Biochemist: The target is a DUF6894 domain-containing protein from Caulobacter: MPRFHFEAQGSERFPDPEGVELRNLTAARREAARLAAALVRDYPEVFAEPRSWRMCILDDDGNTLEAQPFDALDLKPNANDD

The starting antibody Fv, numbered sequentially along each chain, is: VH: QVQLVQSGAEVKKPGSSVKVSCKASGGSISGLIISWVRQAPGQGLEWMGWIYHNRGLENYAQKFQGRVIITADESSNTAYMELNSLKSEDTAVYYCAKIMFTIIGGRLDYLGNPLDIWGQGTMVTVSS VL: DIVLTQTPLSLPVSLGDQASISCRSSQSLVDSNGNNVLHWYLQKPGQSPKLLIYKASNRDSGVPDRFSGSGSGTDFTLKISRVEAEDLGVYFCSQTLQNHPITFGAGTKLELK

Backbone model:
């Protein structure tokens, strides 16, 4: 399975050196949304302005495949389809 | 992007003190872990201590214990390093730098991480 | 304190050469999570250090892939596959093992022959 890395970018850069093996980019988008939501929930003082933060999906070579604001990730898949 | 901007060069006499400032922009100083590292002319790097203001934590290298005071001020978004009882061997460039945070297992982590953003350095010269 | 010994201290090269720098630690740098907490920095004249490699083998953002880090435990290596002019300067290894003061190697000066 391909490996994806989830890097948060805003006032700082929080890389994900380990990454996680996921079936495809669709699975990676779902994981990006889950991670962004968890970070906002667990670290509200860091992510007080979620729209100023982006979740970046990188491949194992370090190429950025997608980057979306934290608040846009919750809306990217249709809420009814999730 | 977080940036760290330090105060200007200083010339000091032996026995005096120096207080170097490190102002953060693009992020809150109290949420950063700020280390102070010095470099004597033509020499290597020497870690002095760190502060994590939000957690009320600080740590000093044994060599500097009792002579160095590291503080942070939320209202000015500035960290400080004060070195007392200056000697000629304290002549160095003093850097502030922040510890990198990473995402590990869905959480933010800083343990074992490097210094990823450095201030520009402050030359402190101690001479009679 | 954990002592880091770099070799060589001076490394004269021609542009396009491969370069290899060693960092040896006085004790294991494997932390409780299994990570090798050994990092590499480049300092160019008149500049602050810049992070290149963290936790032995991870390139920081924007670092060219001609830089690679390897090793584990006590023995670590930084390699530059084809040296460019912008790579000249002093390379430091550093360790951040938990409950230890941060320490640095003495540096390796990469310079033209």
């Amino acid at each position: 399975m391909p490996r994806f890395h989830f890097e948060a970018q805003g006032s700082e850069r929080f890389p994900d050196p380990e990454g996680v093996e996921l079936r495809n980019l669709t699975a990676a988008r779902r994981e990006a949304a889950r991670l962004a939501a968890a970070l906002v929930r667990d670290y509200p003082e860091v992510f007080a302005e979620p729209r100023s933060w982006r979740m970046c999906i990188l491949d194992d070579d370090g190429n950025t495949l997608e980057a979306q604001p934290f608040d846009a990730l919750d809306l990217k898949p249709n809420a009814n389809d999730d | 992007q977080v940036q760290l901007v330090q105060s200007g060069a200083e010339v000091k006499k032996p026995g005096s003190s120096v207080k170097v400032s490190c102002k953060a922009s693009g992020g809150s100083i109290s949420g950063l872990i700020i280390s102070w590292v010095r470099q004597a002319p033509g020499q290597g790097l020497e870690w002095m201590g760190w502060i994590y203001h939000n957690r009320g934590l600080e740590n000093y290298a044994q060599k500097f214990q009792g002579r160095v005071i590291i503080t942070a001020d939320e209202s000015s978004n500035t960290a400080y390093m004060e070195l007392n009882s200056l000697k000629s061997e304290d002549t160095a460039v003093y850097y502030c730098a922040k510890i990198m945070f990473t995402i590990i297992g869905g959480r933010l982590d800083y343990l074992g991480n490097p210094l990823d953003i450095w201030g520009q350095g402050t030359m402190v010269t101690v001479s009679s | 304190d954990i002592v880091l010994t770099q070799t060589p201290l001076s490394l004269p090269v021609s542009l396009g050469d491969q370069a290899s720098i060693s960092c040896r630690s006085s004790q294991s740098l494997v932390d409780s999570n299994g990570n090798n907490v050994l990092h590499w920095y480049l300092q160019k004249p008149g500049q602050s250090p810049k992070l290149l490699i963290y936790k032995a083998s991870n390139r920081d953002s924007g670092v060219p892939d001609r830089f690679s880090g390897s090793g584990s435990g006590t023995d670590f290596t930084l390699k530059i596959s084809r040296v460019e002019a912008e790579d000249l300067g002093v390379y430091f290894c550093s360790q951040t093992l938990q409950n230890h003061p941060i320490t640095f190697g003495a540096g390796t000066k990469l310079e033209l022959k």

Structural biologist: All the structures and binding effects we discuss are computed predictions, not experimental measurements.

Biochemist: VH Gly26 grazes target Ser11, while VH Thr102, in CDR-H3, rests against target Pro15 and Pro17. Is the VH Gly26Tyr/Thr102Trp variant worth pursuing for binding?

Structural biologist: No, it is predicted to bind far worse, and it cannot be placed reliably on the target. Tryptophan may be too bulky beside the prolines, though either substitution could be responsible.

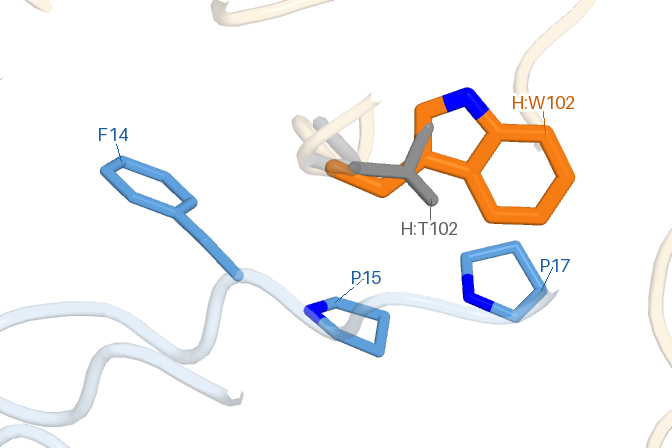
VH Thr102Trp beside target Phe14, Pro15 and Pro17, with the old side chain in gray, the new one in orange and target residues in blue. Only one of the repeated predictions is pictured each time, with dashes for its possible hydrogen bonds; some don't hold up in repeat predictions, and the text doesn't count them.

Biochemist: VH Gly27 brushes target Ser11. VH Ile103 contacts target Phe14 and Leu35 and shares a backbone hydrogen bond with Pro15. Does VH Gly27Leu/Ile103Val help or hurt?

Structural biologist: It hurts predicted binding. The new leucine reaches target Glu12 and Val46, while the valine keeps Phe14 and the hydrogen bond but loses Leu35. VH Asp116 also ends up near target Glu12. Poorer hydrophobic filling and repulsion between those acids could both contribute.

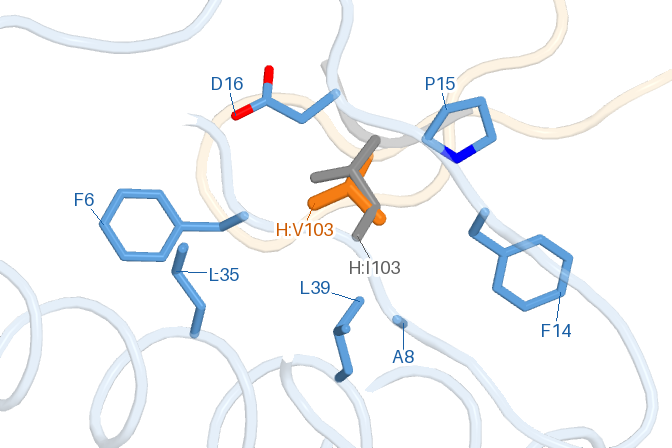
VH Ile103Val among target residues including Phe14, Pro15 and Leu35.

Biochemist: VL Asp60, in CDR-L2, forms a salt bridge with target Arg13. Say whether VL Asp60Glu raises binding.

Structural biologist: It doesn't; predicted binding is flat. Glutamate keeps the bridge, so either acid seems adequate, although VH Leu108 slips away from target Val46.

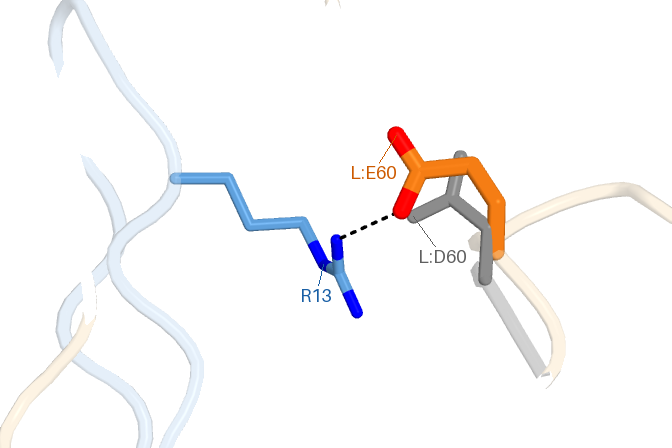
VL Asp60Glu beside target Arg13.

Biochemist: VH Gly26 lies at the edge of target Ser11, and the framework residue VL Tyr54 leans on target Pro17. Does VH Gly26Ile/VL Tyr54Arg favour binding or disfavour it?

Structural biologist: Neither, the predictions suggest. Isoleucine settles against target Ser11, while arginine only skims Pro17. VH Val2 also loses its packing with target Glu12, as does VL Ser61 with target Arg13. Gains and losses may cancel.

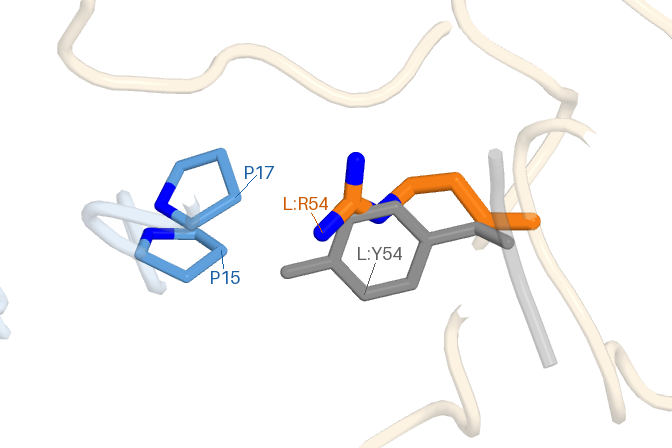
VL Tyr54Arg with target Pro15 and Pro17.

Biochemist: VH Asn54, in CDR-H2, has no lasting contact with the target. Would VH Asn54Lys be a stronger or a weaker candidate?

Structural biologist: Neither; it is modelled as equivalent. Lysine gains a salt bridge with target Glu45, but pairing those charges may only just repay the cost of displacing their water.

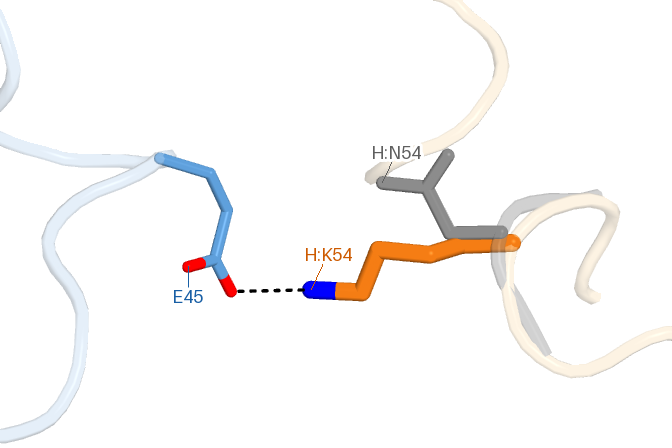
VH Asn54Lys near target Glu45.

Biochemist: Return to VH Gly26, grazing target Ser11, and VH Thr102, against target Pro15 and Pro17. How would VH Gly26Arg/Thr102Trp change engagement?

Structural biologist: It greatly weakens predicted engagement, leaving no dependable bound arrangement. Both variants with this tryptophan fare badly, whereas the one with isoleucine at VH 26 holds level. That casts suspicion on the tryptophan without isolating it.

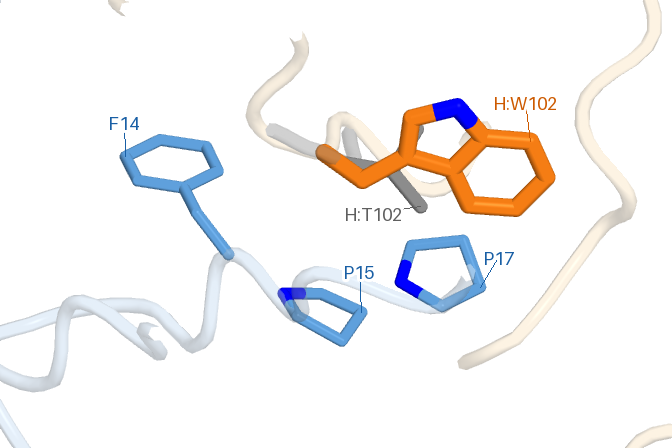
VH Thr102Trp alongside target Phe14, Pro15 and Pro17.

Biochemist: VH Leu108, in CDR-H3, nestles among target Phe14, Leu39, Tyr43, Val46 and Phe47, and its backbone hydrogen-bonds to Tyr43. Is VH Leu108Asn worth pursuing?

Structural biologist: No, it is expected to bind far worse, and its position on the target becomes uncertain. Asparagine is close to leucine in size, but its polar amide probably suits this hydrophobic patch poorly.

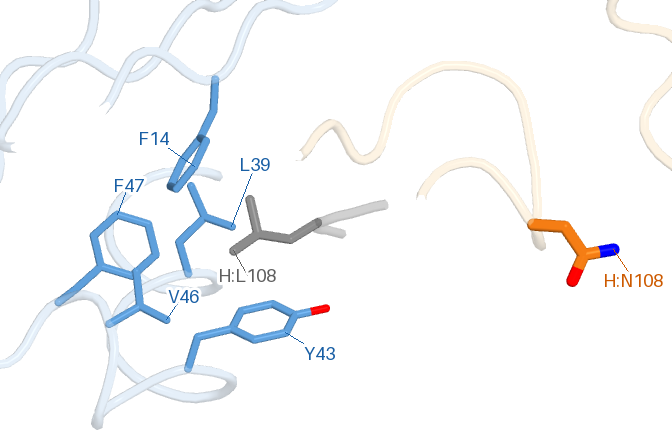
VH Leu108Asn, laid onto the earlier design's pose, with target Phe14, Leu39, Tyr43, Val46 and Phe47.

Biochemist: Neither VH Asp116 in CDR-H3 nor VL Val37 in CDR-L1 touches the target consistently. Does VH Asp116Glu/VL Val37Ala help or hurt?

Structural biologist: It helps predicted binding, and this variant replaces the starting design as the incumbent. Glutamate just reaches target Arg13, while alanine makes no stable contact. VL Tyr54 gains target Pro15, but VH Lys98 and Leu108 lose packing with target Glu12 and Val46, respectively. These shifts don't clearly explain the gain, and neither substitution can take the credit alone.

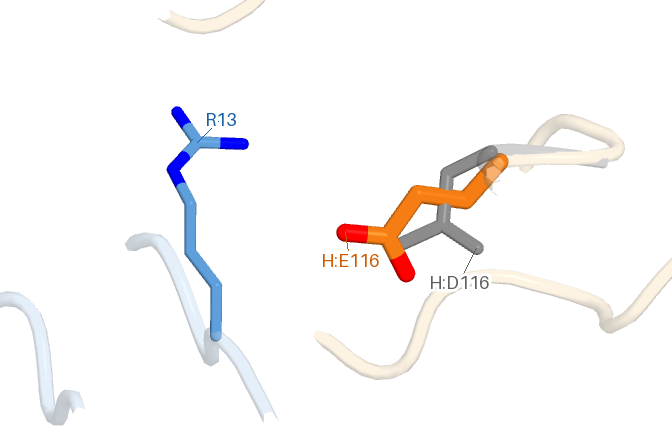
VH Asp116Glu near target Arg13.

Biochemist: In this incumbent, VH Ile103 contacts target Phe14, Asp16 and Leu35, with its backbone bonded to Pro15. VH Ile104 skims target Glu18. Say whether VH Ile103Leu/Ile104Ser raises binding.

Structural biologist: It does in the predictions, and both substitutions carry forward. Leucine keeps target Phe14 and the backbone bond, trading Asp16 and Leu35 for Phe6, Leu39 and Met55. Serine still only skims target Glu18, and VL Tyr54 loses target Pro15. Leucine branches farther from the backbone than isoleucine and may fit this hydrophobic pocket better, though serine could contribute too.

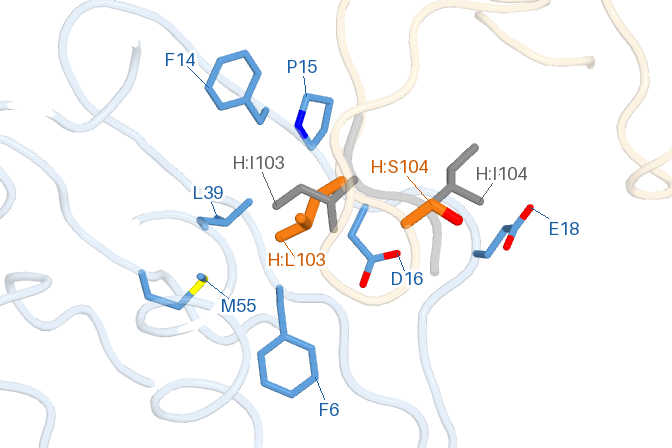
VH Ile103Leu/Ile104Ser with target Phe6, Phe14, Pro15, Asp16, Glu18, Leu39 and Met55.

Biochemist: VH Lys98, at the base of CDR-H3, forms a salt bridge with target Glu12, and VH Gly26 still brushes target Ser11. Does VH Gly26Thr/Lys98Ile favour binding or disfavour it?

Structural biologist: It strongly disfavours it, as modelled. Neither new residue holds a target contact. VH Val2 also loses target Glu12, and VL Asp60 and Ser61 both let go of target Arg13. Removing the lysine's charge may unsettle the grip on this whole loop, although threonine's part is unresolved.

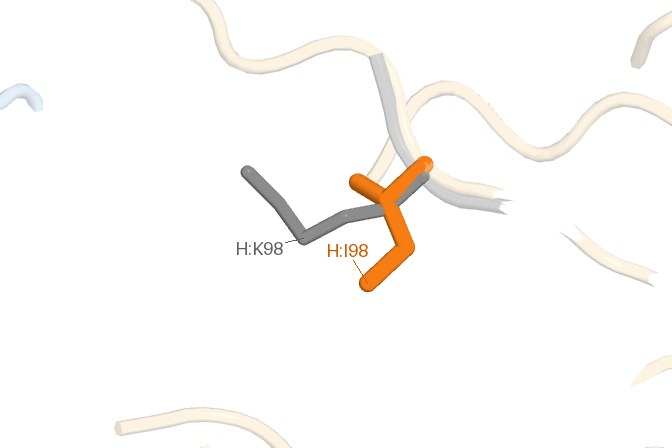
VH Lys98Ile, with the old binder laid onto the new pose and no target residue close enough to draw.

Biochemist: VH Leu108 now sits against target Phe14, Leu39 and Tyr43, keeping its backbone bond, while VL Tyr54 meets target Pro17. Would VH Leu108Val/VL Tyr54Gly be a stronger or a weaker candidate?

Structural biologist: Far weaker, by prediction, with no trustworthy placement on the target. Valine may be too short for the hydrophobic patch, and glycine removes the ring beside target Pro17. Together with the asparagine variant, this suggests VH 108 needs both reach and hydrophobicity.

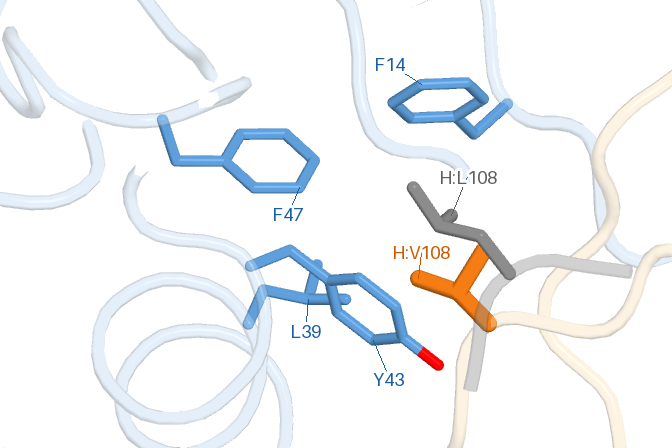
VH Leu108Val with target Phe14, Leu39, Tyr43 and Phe47.

Biochemist: VL Asn35, in CDR-L1, hydrogen-bonds to target Glu18. How would VL Asn35His change engagement?

Structural biologist: It leaves computed engagement about unchanged. Histidine lies against target Glu18 without the hydrogen bond, apparently an even trade.

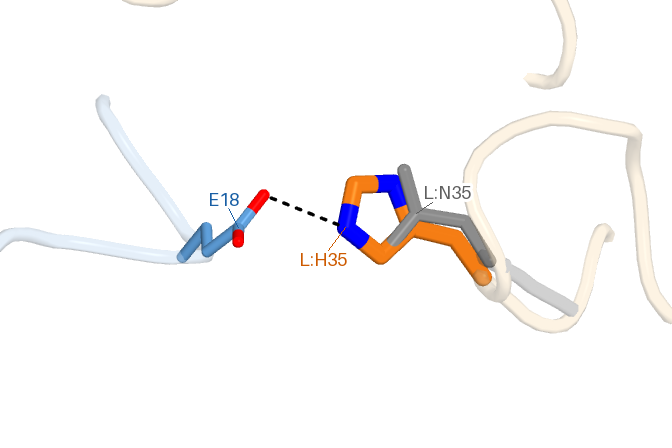
VL Asn35His beside target Glu18.

Biochemist: VH Leu32, in CDR-H1, only just reaches target Glu12, and VH Leu57, in CDR-H2, has no persistent contact. Is VH Leu32Arg/Leu57Glu worth pursuing?

Structural biologist: Not for binding; the prediction is essentially unchanged. Arginine forms a salt bridge with target Glu12, the new glutamate finds no steady partner on the target, and VH Asn54 gains a hydrogen bond to target Glu45. Again, extra polar contacts may merely replace interactions with water.

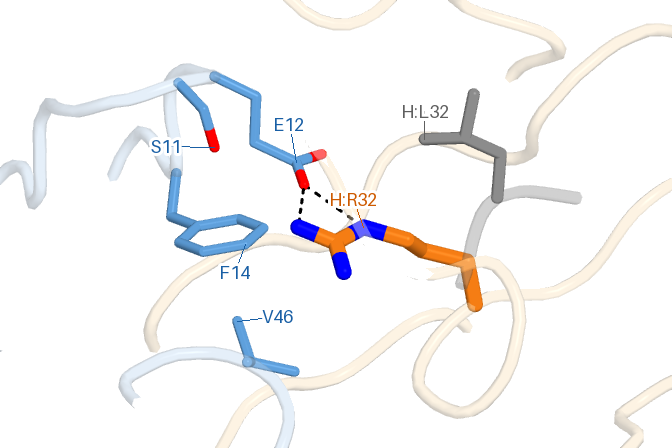
VH Leu32Arg with target Ser11, Glu12, Phe14 and Val46.

Biochemist: In the incumbent, VH Glu116 now makes a salt bridge with target Arg13. VL Ile102, in CDR-L3, has no regular target contact. Does VH Glu116Asp/VL Ile102Val help or hurt?

Structural biologist: Neither, according to the predictions. The shorter acid loses the bridge, and valine adds no contact. That bridge therefore seems dispensable, which cautions against crediting glutamate for the earlier gain.

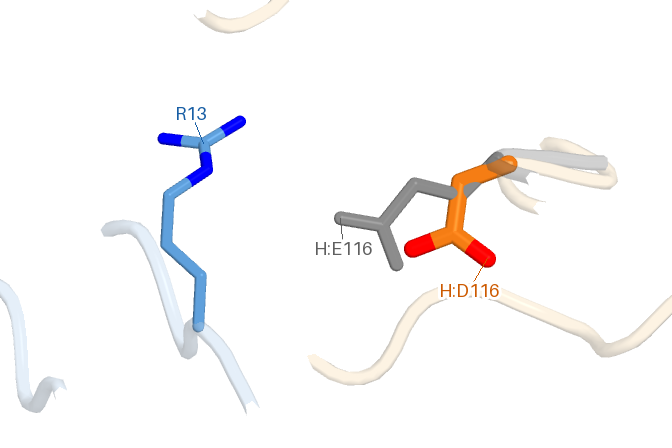
VH Glu116Asp near target Arg13.

Biochemist: In CDR-H3, VH Phe101 presses on target Phe14, and VH Thr102 on target Pro15 and Pro17. Say whether VH Phe101Leu/Thr102Gly raises binding.

Structural biologist: It doesn't; it sharply lowers predicted binding. Leucine still meets target Phe14, but glycine only grazes Phe14 and Pro15. Lost proline packing and a floppier loop are plausible causes, as is the missing aromatic ring. Given the tryptophan variants, VH 102 may need a modestly sized side chain.

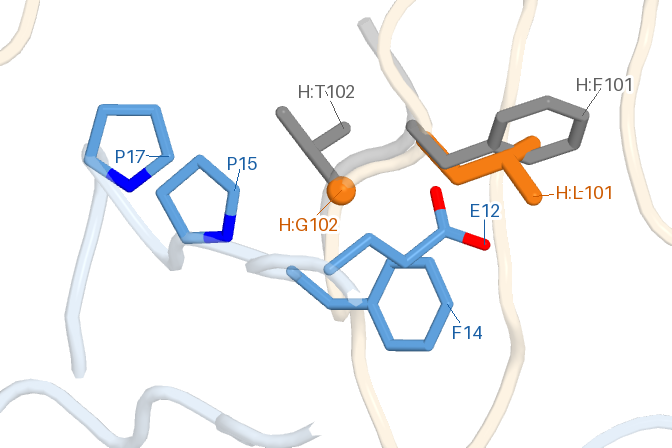
VH Phe101Leu/Thr102Gly with target Glu12, Phe14, Pro15 and Pro17.

Biochemist: VH Leu32 remains in glancing contact with target Glu12. Does VH Leu32Trp favour binding or disfavour it?

Structural biologist: It favours it, as computed, and this variant becomes the incumbent. Tryptophan both lies against target Glu12 and hydrogen-bonds to it. Its broad, rigid ring carries its own donor, a combination that may offer more than the flexible arginine's charge.

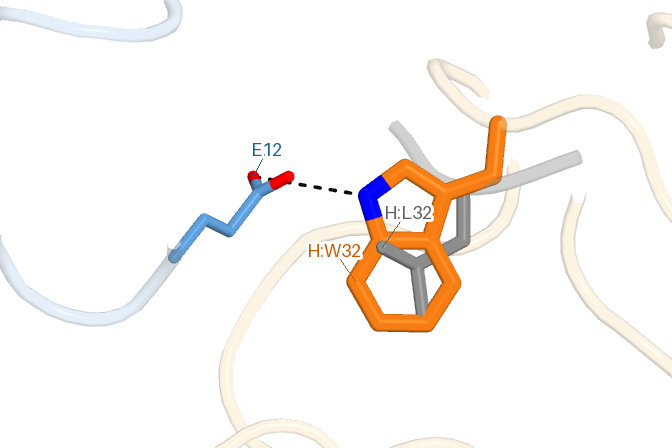
VH Leu32Trp beside target Glu12.

Biochemist: With VH Trp32 holding target Glu12 that way, and VL Ser61 in CDR-L2 resting on target Arg13, would VH Trp32His/VL Ser61Ile be a stronger or a weaker candidate?

Structural biologist: Weaker, the predictions suggest. Histidine keeps both kinds of contact with target Glu12 and isoleucine still meets Arg13, but VH Met100 loses target Pro15. That loss or the smaller ring may matter; the contacts don't reveal which substitution is responsible.

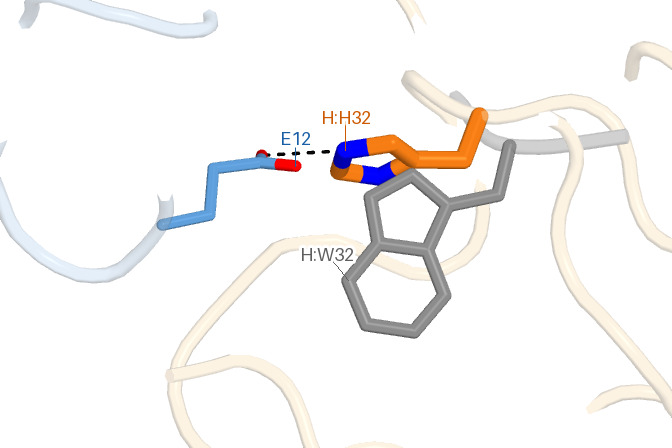
VH Trp32His beside target Glu12.

Biochemist: Which design comes out best overall?

Structural biologist: The incumbent carrying VH Leu32Trp/Ile103Leu/Ile104Ser/Asp116Glu and VL Val37Ala, which is predicted to bind far better than the starting design: VH: QVQLVQSGAEVKKPGSSVKVSCKASGGSISGWIISWVRQAPGQGLEWMGWIYHNRGLENYAQKFQGRVIITADESSNTAYMELNSLKSEDTAVYYCAKIMFTLSGGRLDYLGNPLEIWGQGTMVTVSS VL: DIVLTQTPLSLPVSLGDQASISCRSSQSLVDSNGNNALHWYLQKPGQSPKLLIYKASNRDSGVPDRFSGSGSGTDFTLKISRVEAEDLGVYFCSQTLQNHPITFGAGTKLELK

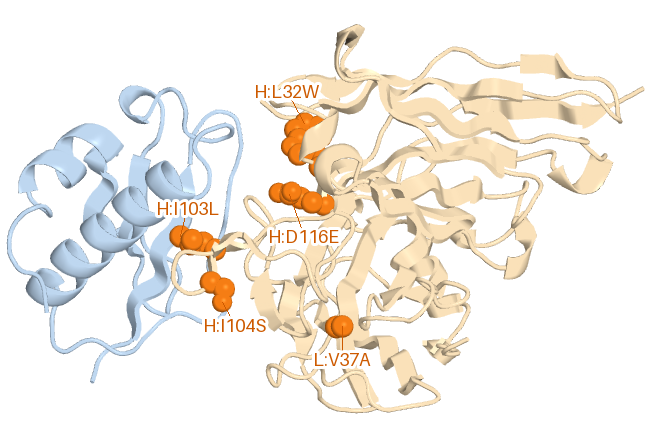
The whole final complex, with the target pale blue, the binder pale orange and side chains that differ from the start as orange spheres.

Biochemist: What does this target want from a binder?

Structural biologist: The predictions favour a closely fitted, largely hydrophobic CDR-H3. VH Leu103 reaches target Phe6, Leu39 and Met55, while VH Leu108 covers target Phe14, Leu39, Tyr43 and Phe47. Their backbones hydrogen-bond to target Pro15 and Tyr43, respectively. VH Met100, Phe101 and the compact Thr102 follow the target loop from Phe14 to Pro17.

Around that core, they favour tryptophan at VH 32 against target Glu12, the only gain traced to a single substitution, and accept either acid at VL 60 facing target Arg13. VH Lys98 looks worth keeping, although its salt bridge is not among the final design's contacts.

They argue against a polar residue like asparagine at VH 108. Less certainly, because those substitutions come in pairs, they also disfavour valine at VH 103 or 108 and tryptophan or glycine at VH 102. Simply adding salt bridges around the edge brings no predicted benefit in these variants.